Scientist: The target is the jacalin-related lectin from Pteria penguin.
Target sequence: MGFYVYIVLLSPCLLAMQADAVCTALSESYGGPGGLNRFDENALAKNGDIKEIELLCGRRVTAIRLRYGSVWGTLHGWKSPPGKSCARDWDVGVKVLYTLQPNEYVKGATITYDRFVNSLTLKTNMRQLPKCGKTTGSKTKSIDGRRLKYITGNSGCILDRIQFYWPSW
Starting binder: MGYKIYISKYGNLRVVAEAPELKDLVEFLKDNGLSKSQIIELLKDQEELKKYFTDEEIEEIVKEALK

Co-folded model of the target and the binder:
Amino acid sequence: MGFYVYIVLLSPCLLAMQADAVCTALSESYGGPGGLNRFDENALAKNGDIKEIELLCGRRVTAIRLRYGSVWGTLHGWKSPPGKSCARDWDVGVKVLYTLQPNEYVKGATITYDRFVNSLTLKTNMRQLPKCGKTTGSKTKSIDGRRLKYITGNSGCILDRIQFYWPSW
Amino acid sequence: MGYKIYISKYGNLRVVAEAPELKDLVEFLKDNGLSKSQIIELLKDQEELKKYFTDEEIEEIVKEALK
């Protein structure tokens, strides 16, 4: 009877799939189940690296928009359902625009959340960006040591949930 | 559409921020770790705000917003 050990040099992705299904570069979802407007910016990311980040920062994270290379995505949040007004229940907040420097990239984030994305603090390889959102959620996630490629999620009047795509390499 | 400020010299606050009311910017800055005096100093340096506010008005707005 032969015994052999396969030492398969697996990417971190393959090993994680075997252990607990954390082997995707796409993060878990932060926030809740609401938001009628699904977004997935995978295709936009083909235009280039993230160069600008726009946030609307109210009681929670009201909206986010990214520029990939020379191309802006849409504003995810502050979009009223038909026949309704976001201002009745939510605030537009402070609009904040970050222009990333050459060779600057988002390497991490701290997110607080529950039914919504309550606060978001992005960190680059050069600086920590201002916290967006006044409300501290009951759940917290901190991510570091990555490089953000794009975002996905769901929104309506506010940013209901977000996922980050962090390529391992 | 409101008041715009350029934040280029306090820690990690290197951004353009804009809000309908100056108190919203004050609260944003406080939430991001600036002291009352740092907020006053930063707002007094903003050329865009000099069109609308005197230094004394900025001090009063900051004091009232952070009360």
The structures and binding effects we discuss are computed, not measured, and any of them could be wrong. Should A17F/N32W go into the affinity-maturation round?

Colleague: No; it is predicted to undermine binding, and by a large margin. Ala17, on the binder's strand 2, lightly touches the target's Val94, Lys95 and Val96. Asn32, on helix 1, rests against Pro130, and its side chain hydrogen-bonds to the backbone of Lys131. With Phe17 and Trp32 the model finds no dependable way to dock, so there are no new contacts to read. Both replacements add a bulky aromatic ring, but the pair can't tell us which one does the harm. The template stays as it is.

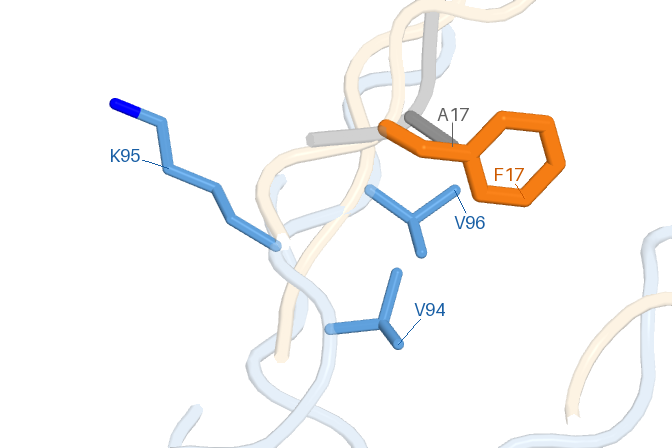
A17F laid onto the earlier design's pose, with the old side chain in gray, the new one in orange and the target's Val94, Lys95 and Val96 in blue. Throughout, dashed lines are the polar contacts of just the one model drawn; the discussion ignores those that don't recur across predictions.

Scientist: Would the R14E/D31E variant outcompete the template for the target?

Colleague: Plausibly not; the two are predicted to be evenly matched, so the template is kept. Arg14, on strand 2, only grazes the target's Gln101 and Arg127. Glu14 lies against Arg127 and makes a backbone hydrogen bond to it. On helix 1, Asp31 grazes Lys134, while Glu31 sits more firmly against it. Both replacements place a negative charge by a positive one, which should suit the site, yet no gain is predicted. The contacts don't explain why.

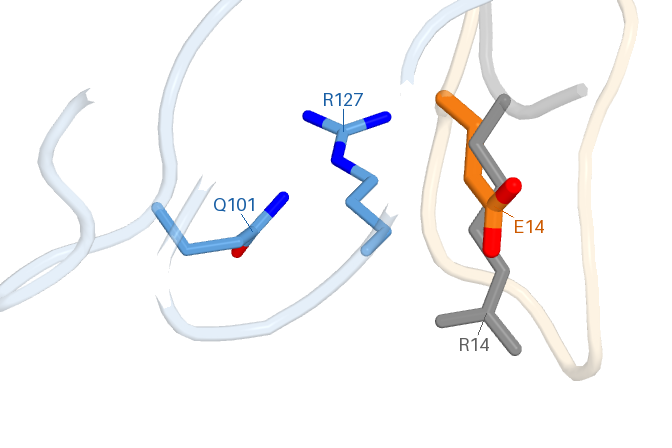
R14E, shown with the target's Gln101 and Arg127.

Scientist: What's the predicted effect of A17S/F28H on binding?

Colleague: Negative, and strongly so. Phe28, on helix 1, nestles against the target's Val94, Val96 and Pro130, a largely nonpolar patch. Ala17 is the same lightly touching strand residue as before. The variant yields no trustworthy docked arrangement. Histidine is more polar than phenylalanine, so it probably suits that patch less well, but Ser17 came along with it and the blame can't be divided. The template is unchanged.

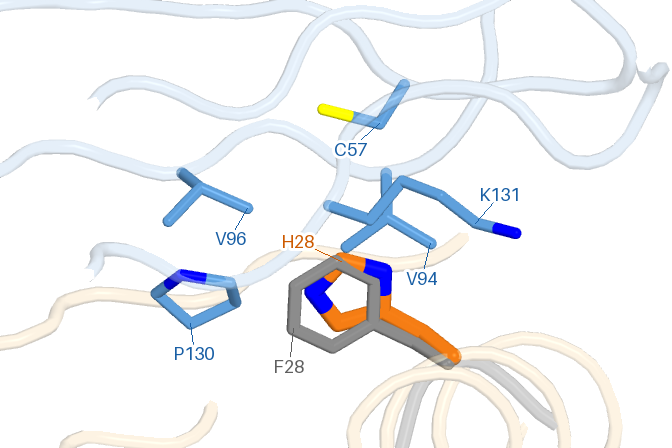
F28H, shown with the target's Cys57, Val94, Val96, Pro130 and Lys131.

Scientist: Consider N12Q/R14H. Is it predicted to raise, lower or preserve binding to the target?

Colleague: Preserve it. Both residues are on strand 2, and both make only glancing contacts. Asn12 touches the target's Arg127 and Gln128, whereas Gln12 touches Gln101. His14 brushes Leu97, Tyr98, Thr99 and Arg127. One set of weak contacts replaces another, which may be why little changes. The template stays.

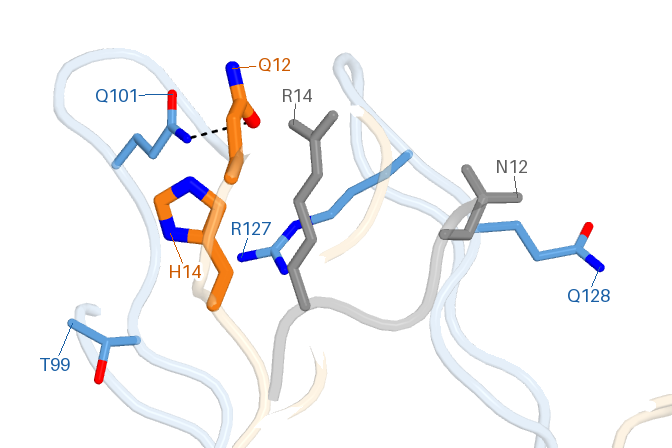
R14H and N12Q, shown with the target's Thr99, Gln101, Arg127 and Gln128.

Scientist: If we introduced R14N/V15I, should we expect the binder to improve?

Colleague: Yes, the predictions point to improvement. Asn14 loses even the light touch Arg14 had on the target's Gln101 and Arg127. Next to it on strand 2, Val15 packs against Val96 and Tyr98, while Ile15 packs against Tyr98 and Pro130. Isoleucine is slightly larger and just as nonpolar, so it may cover those surfaces better, though the two replacements weren't separated. Both are carried into the new template.

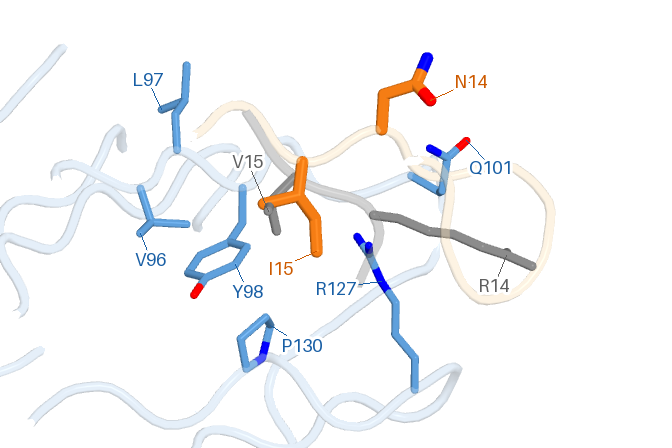
V15I and R14N, shown with the target's Val96, Leu97, Tyr98, Gln101, Arg127 and Pro130.

Scientist: Imagine a version of this binder that differs from the template only by A17S/E27P. How would its affinity compare?

Colleague: Much lower, by prediction. Glu27, on helix 1, forms a salt bridge with the target's Lys134. Proline has no charge to offer and tends to disrupt helices, so it is a poor substitute there. Ser17 is in the same variant, however, and with no reliable pose neither can be singled out. The template is retained.

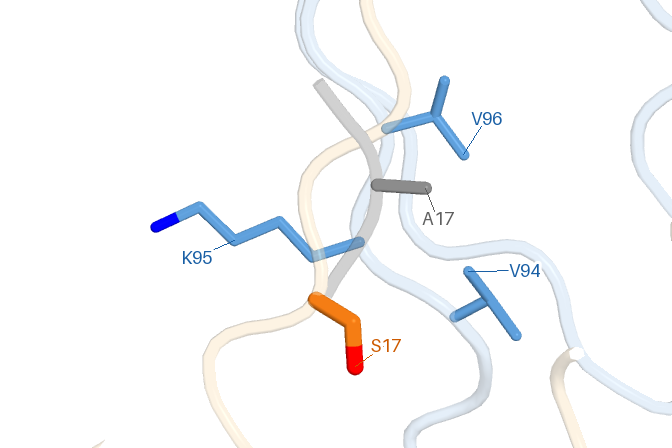
A17S laid onto the earlier design's pose, with the target's Val94, Lys95 and Val96.

Scientist: Should L13I/D24E go into the affinity-maturation round?

Colleague: Optional; predicted binding seems unaffected. In the current template, Leu13 on strand 2 lies against the target's Arg127, and Ile13 has no lasting contact. On helix 1, Asp24 and Glu24 both just graze Val94 and carry the same charge. Leu13's contact therefore seems to count for little. The template doesn't change.

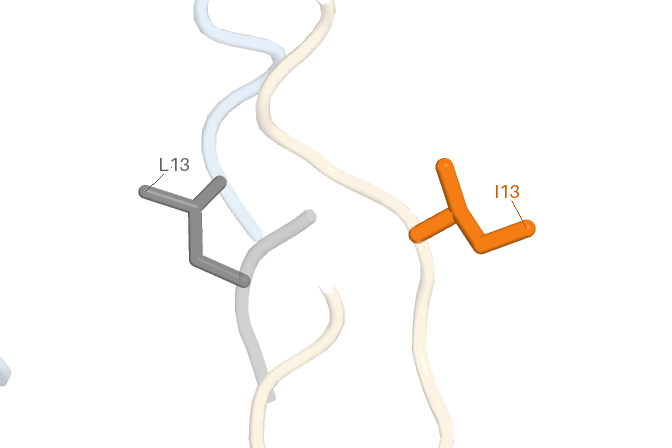
L13I, with the old binder laid onto the new pose; no target residue is close enough to be drawn.

Scientist: Would the S8P/K30R/A65V variant outcompete the template?

Colleague: Plausibly not; they are predicted to be about level. Ser8 is on strand 1, Lys30 on helix 1 and Ala65 on helix 3, and none of them holds a steady contact with the target. Pro8 and Val65 don't either. Arg30 ends up near the target's Lys134, where two positive charges should repel, but no cost shows. Replacements this far from the contacts would be expected to matter little. The template remains.

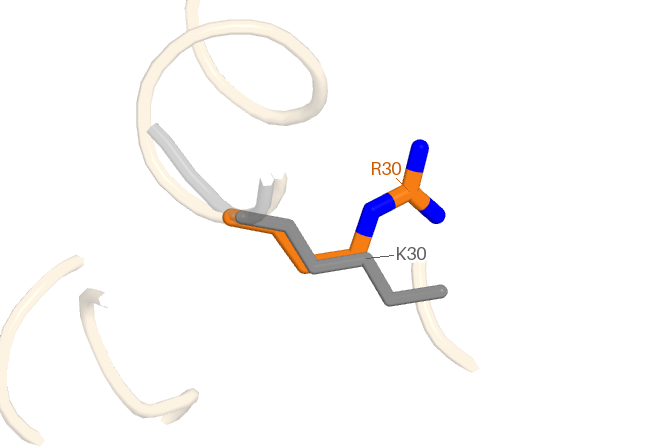
K30R; no target residue is close enough to be drawn.

Scientist: What's the predicted effect of A17K/L25I/D31E?

Colleague: Negative, again by a large margin. Lys17 puts a long, charged side chain where a small nonpolar one touched the target's Val94, Lys95 and Val96. Leu25, on helix 1, only grazes Val94, and Asp31 only grazes Lys134. D31E was in an earlier variant that held level, so it is a less likely culprit, but L25I hasn't been tested apart from Lys17. There is no dependable pose to settle it. The template stands.

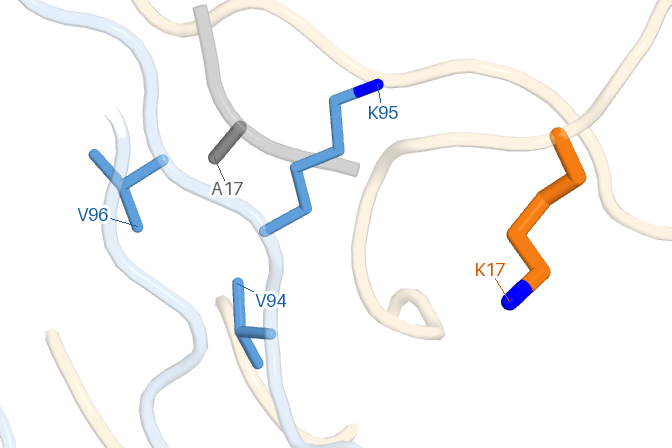
A17K laid onto the earlier design's pose, with the target's Val94, Lys95 and Val96.

Scientist: Consider A17W/E27S. Is it predicted to raise, lower or preserve binding?

Colleague: Lower it, greatly. Trp17 is far bulkier than alanine, and Ser27 lacks the charge that Glu27 uses in its salt bridge with the target's Lys134. Either could hurt, and the model offers no credible pose that would separate them. We keep the template.

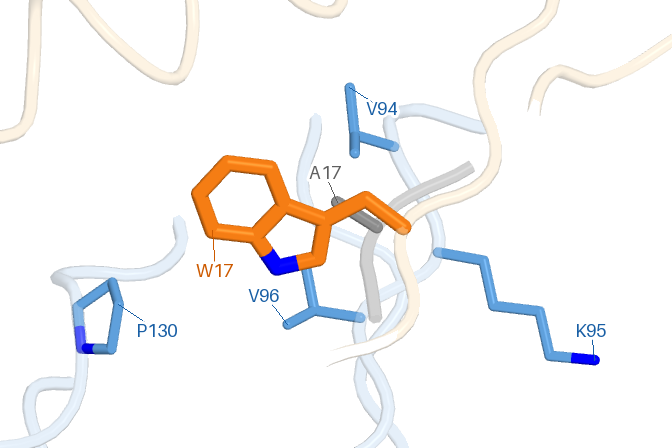
A17W, shown with the target's Val94, Lys95, Val96 and Pro130.

Scientist: If we introduced E18D/L25N, should we expect the binder to improve?

Colleague: No, expect a steep decline, on the predictions. Glu18, on strand 2, pairs with the target's Lys95 through backbone hydrogen bonding. Aspartate keeps the charge on a shorter side chain. Asn25 is polar where Leu25 brushed Val94. Neither change obviously accounts for so large a loss, and no firm pose is available to explain it. The template is untouched.

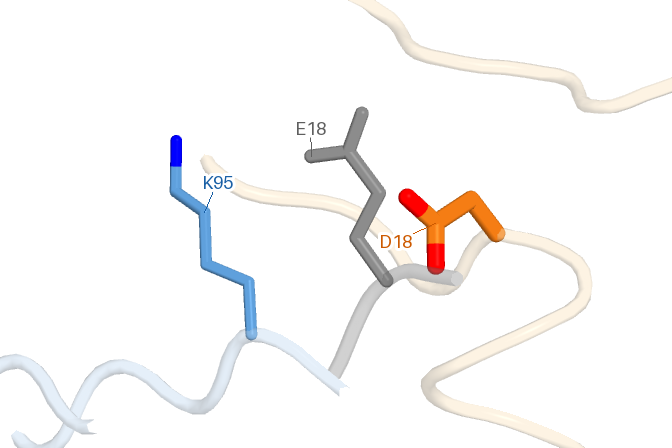
E18D laid onto the earlier design's pose, with the target's Lys95.

Scientist: Imagine a version that differs from the template only by L13T/V16I. How would its affinity compare?

Colleague: Higher than the template's, by prediction. Thr13 gives up Leu13's contact with the target's Arg127. Val16, also on strand 2, has a backbone-to-backbone hydrogen bond with Leu97; Ile16 keeps it and also packs against Leu97. That extra nonpolar contact is a reasonable explanation, though L13T may contribute. Both replacements join the template.

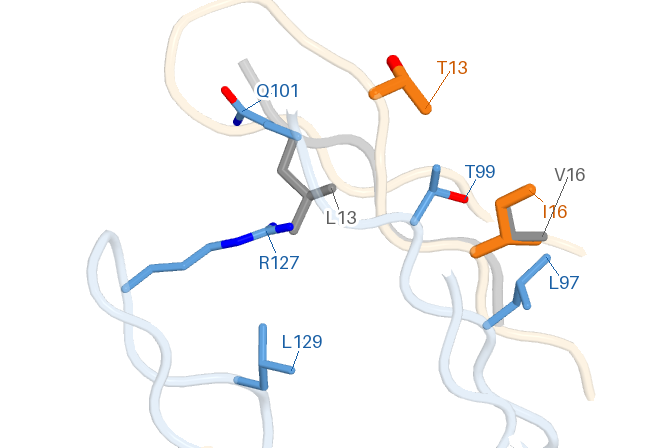
V16I and L13T, shown with the target's Leu97, Thr99, Gln101, Arg127 and Leu129.

Scientist: Should I15M/P20S go into the affinity-maturation round?

Colleague: Optional; no real change in binding is predicted. Met15 packs against the target's Tyr98 and Pro130 just as Ile15 does, and both side chains are nonpolar. Pro20, in a loop, grazes Gly93, and Ser20 loses that touch. Elsewhere, Phe28 gains a contact with Cys57 while Asn14 loses its packing on Thr99. The template is kept.

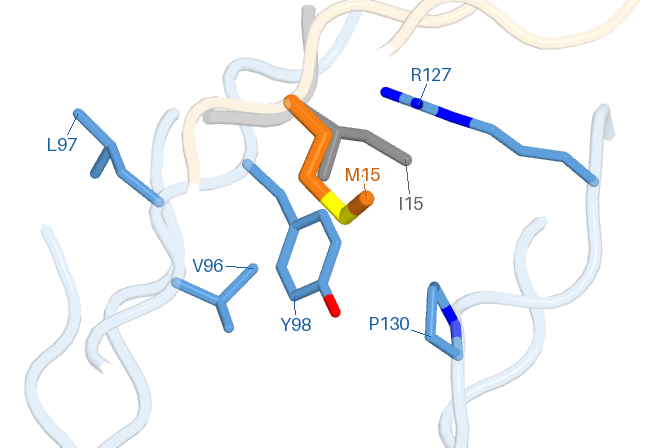
I15M, shown with the target's Val96, Leu97, Tyr98, Arg127 and Pro130.

Scientist: Would the N14T/E18S/N32Y variant outcompete the template?

Colleague: Yes, plausibly it would, according to the predictions. Thr14 keeps Asn14's backbone pairing with the target's Thr99 and its hydrogen bond to Arg127, but not the packing on Thr99. Ser18 keeps the backbone pairing with Lys95. Tyr32 still packs on Pro130, though it gives up Asn32's contacts with Lys131, including a hydrogen bond. Ala17 now packs on Val96, and Ile15 no longer reaches Pro130. An aromatic ring against proline is a favorable match, but the gain can't be pinned on one replacement. All three enter the template.

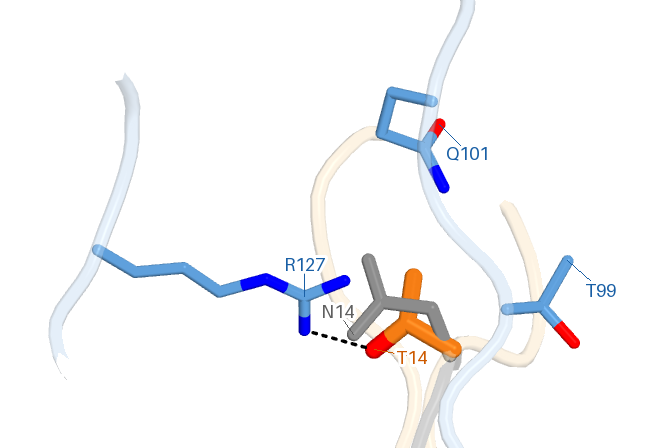
N14T, shown with the target's Thr99, Gln101 and Arg127.

Scientist: What's the predicted effect of S18E/D24Y?

Colleague: Positive. Glu18 returns, with the same backbone pairing to the target's Lys95 that Ser18 had. Tyr24 packs against Gly93, where Asp24 only grazed Val94, and Phe28 picks up Tyr98. The added aromatic contact may help, as may a negative charge near Lys95, but the two aren't separated. Both are carried forward.

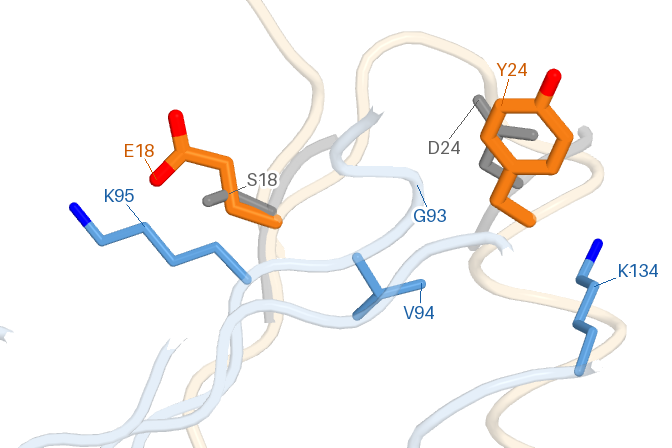
S18E and D24Y, shown with the target's Gly93, Val94, Lys95 and Lys134.

Scientist: Consider E18Q/P20A/F28Y. Is it predicted to raise, lower or preserve binding?

Colleague: Lower it. Gln18 keeps the backbone pairing with the target's Lys95 but loses the negative charge. Ala20 loses Pro20's light touch on Val92 and Gly93. Tyr28 still packs on Val94, Val96 and Pro130, and trades its packing on Tyr98 for a hydrogen bond to it. Added polarity in a mostly nonpolar patch may cost something, but three replacements share the result. The template stays.

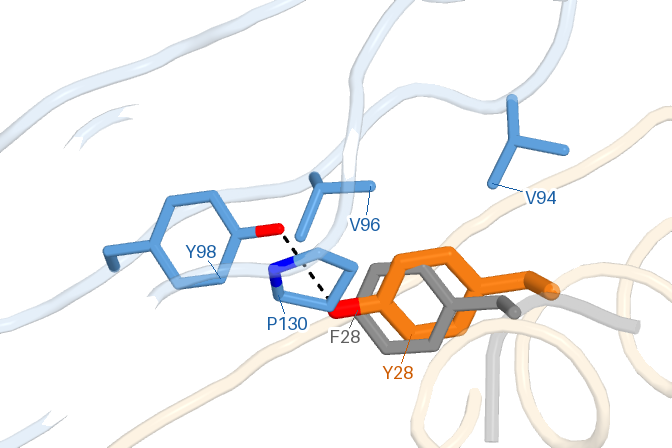
F28Y, shown with the target's Val94, Val96, Tyr98 and Pro130.

Scientist: So which design comes out best, and how does it differ from the start?

Colleague: The template from S18E/D24Y, predicted to bind far better than the starting binder. It carries L13T, R14T, V15I, V16I, D24Y and N32Y; position 18 is back to glutamate.
Best design: MGYKIYISKYGNTTIIAEAPELKYLVEFLKDYGLSKSQIIELLKDQEELKKYFTDEEIEEIVKEALK

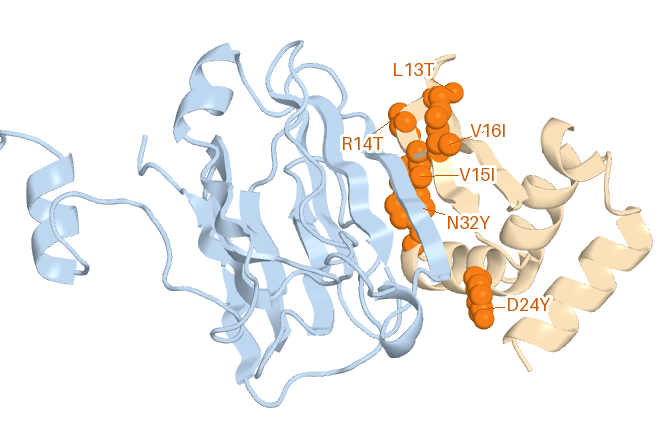
The whole final complex, with the target in pale blue, the binder in pale orange and the side chains that differ from the start as orange spheres.

Scientist: What does this target want from a binder?

Colleague: The predictions favor a strand that pairs with the target's edge from Lys95 to Thr99, with a helix packed beside it. On the strand, positions 15 and 16 favor nonpolar side chains: isoleucine appears at both in improved variants, and methionine holds level at 15. Position 14 is tolerant, and threonine serves in the best design. At 17, keep alanine: phenylalanine, tryptophan, serine and lysine all came with large predicted losses, though always alongside other replacements. Glutamate is the safest choice at 18. Serine was part of one improvement, while aspartate and glutamine appeared only in declines.

On the helix, Phe28 suits the nonpolar patch of Val94, Val96, Tyr98 and Pro130, and histidine and tyrosine both appeared in weaker variants. Keep a negative charge at 27 to face Lys134. Tyrosine looks useful at 24, by Gly93, and at 32, against Pro130, but neither was tested alone. What to avoid, then, is bulk or polarity at 17, added polarity at 28 and loss of charge at 27, all with the caution that shared variants demand.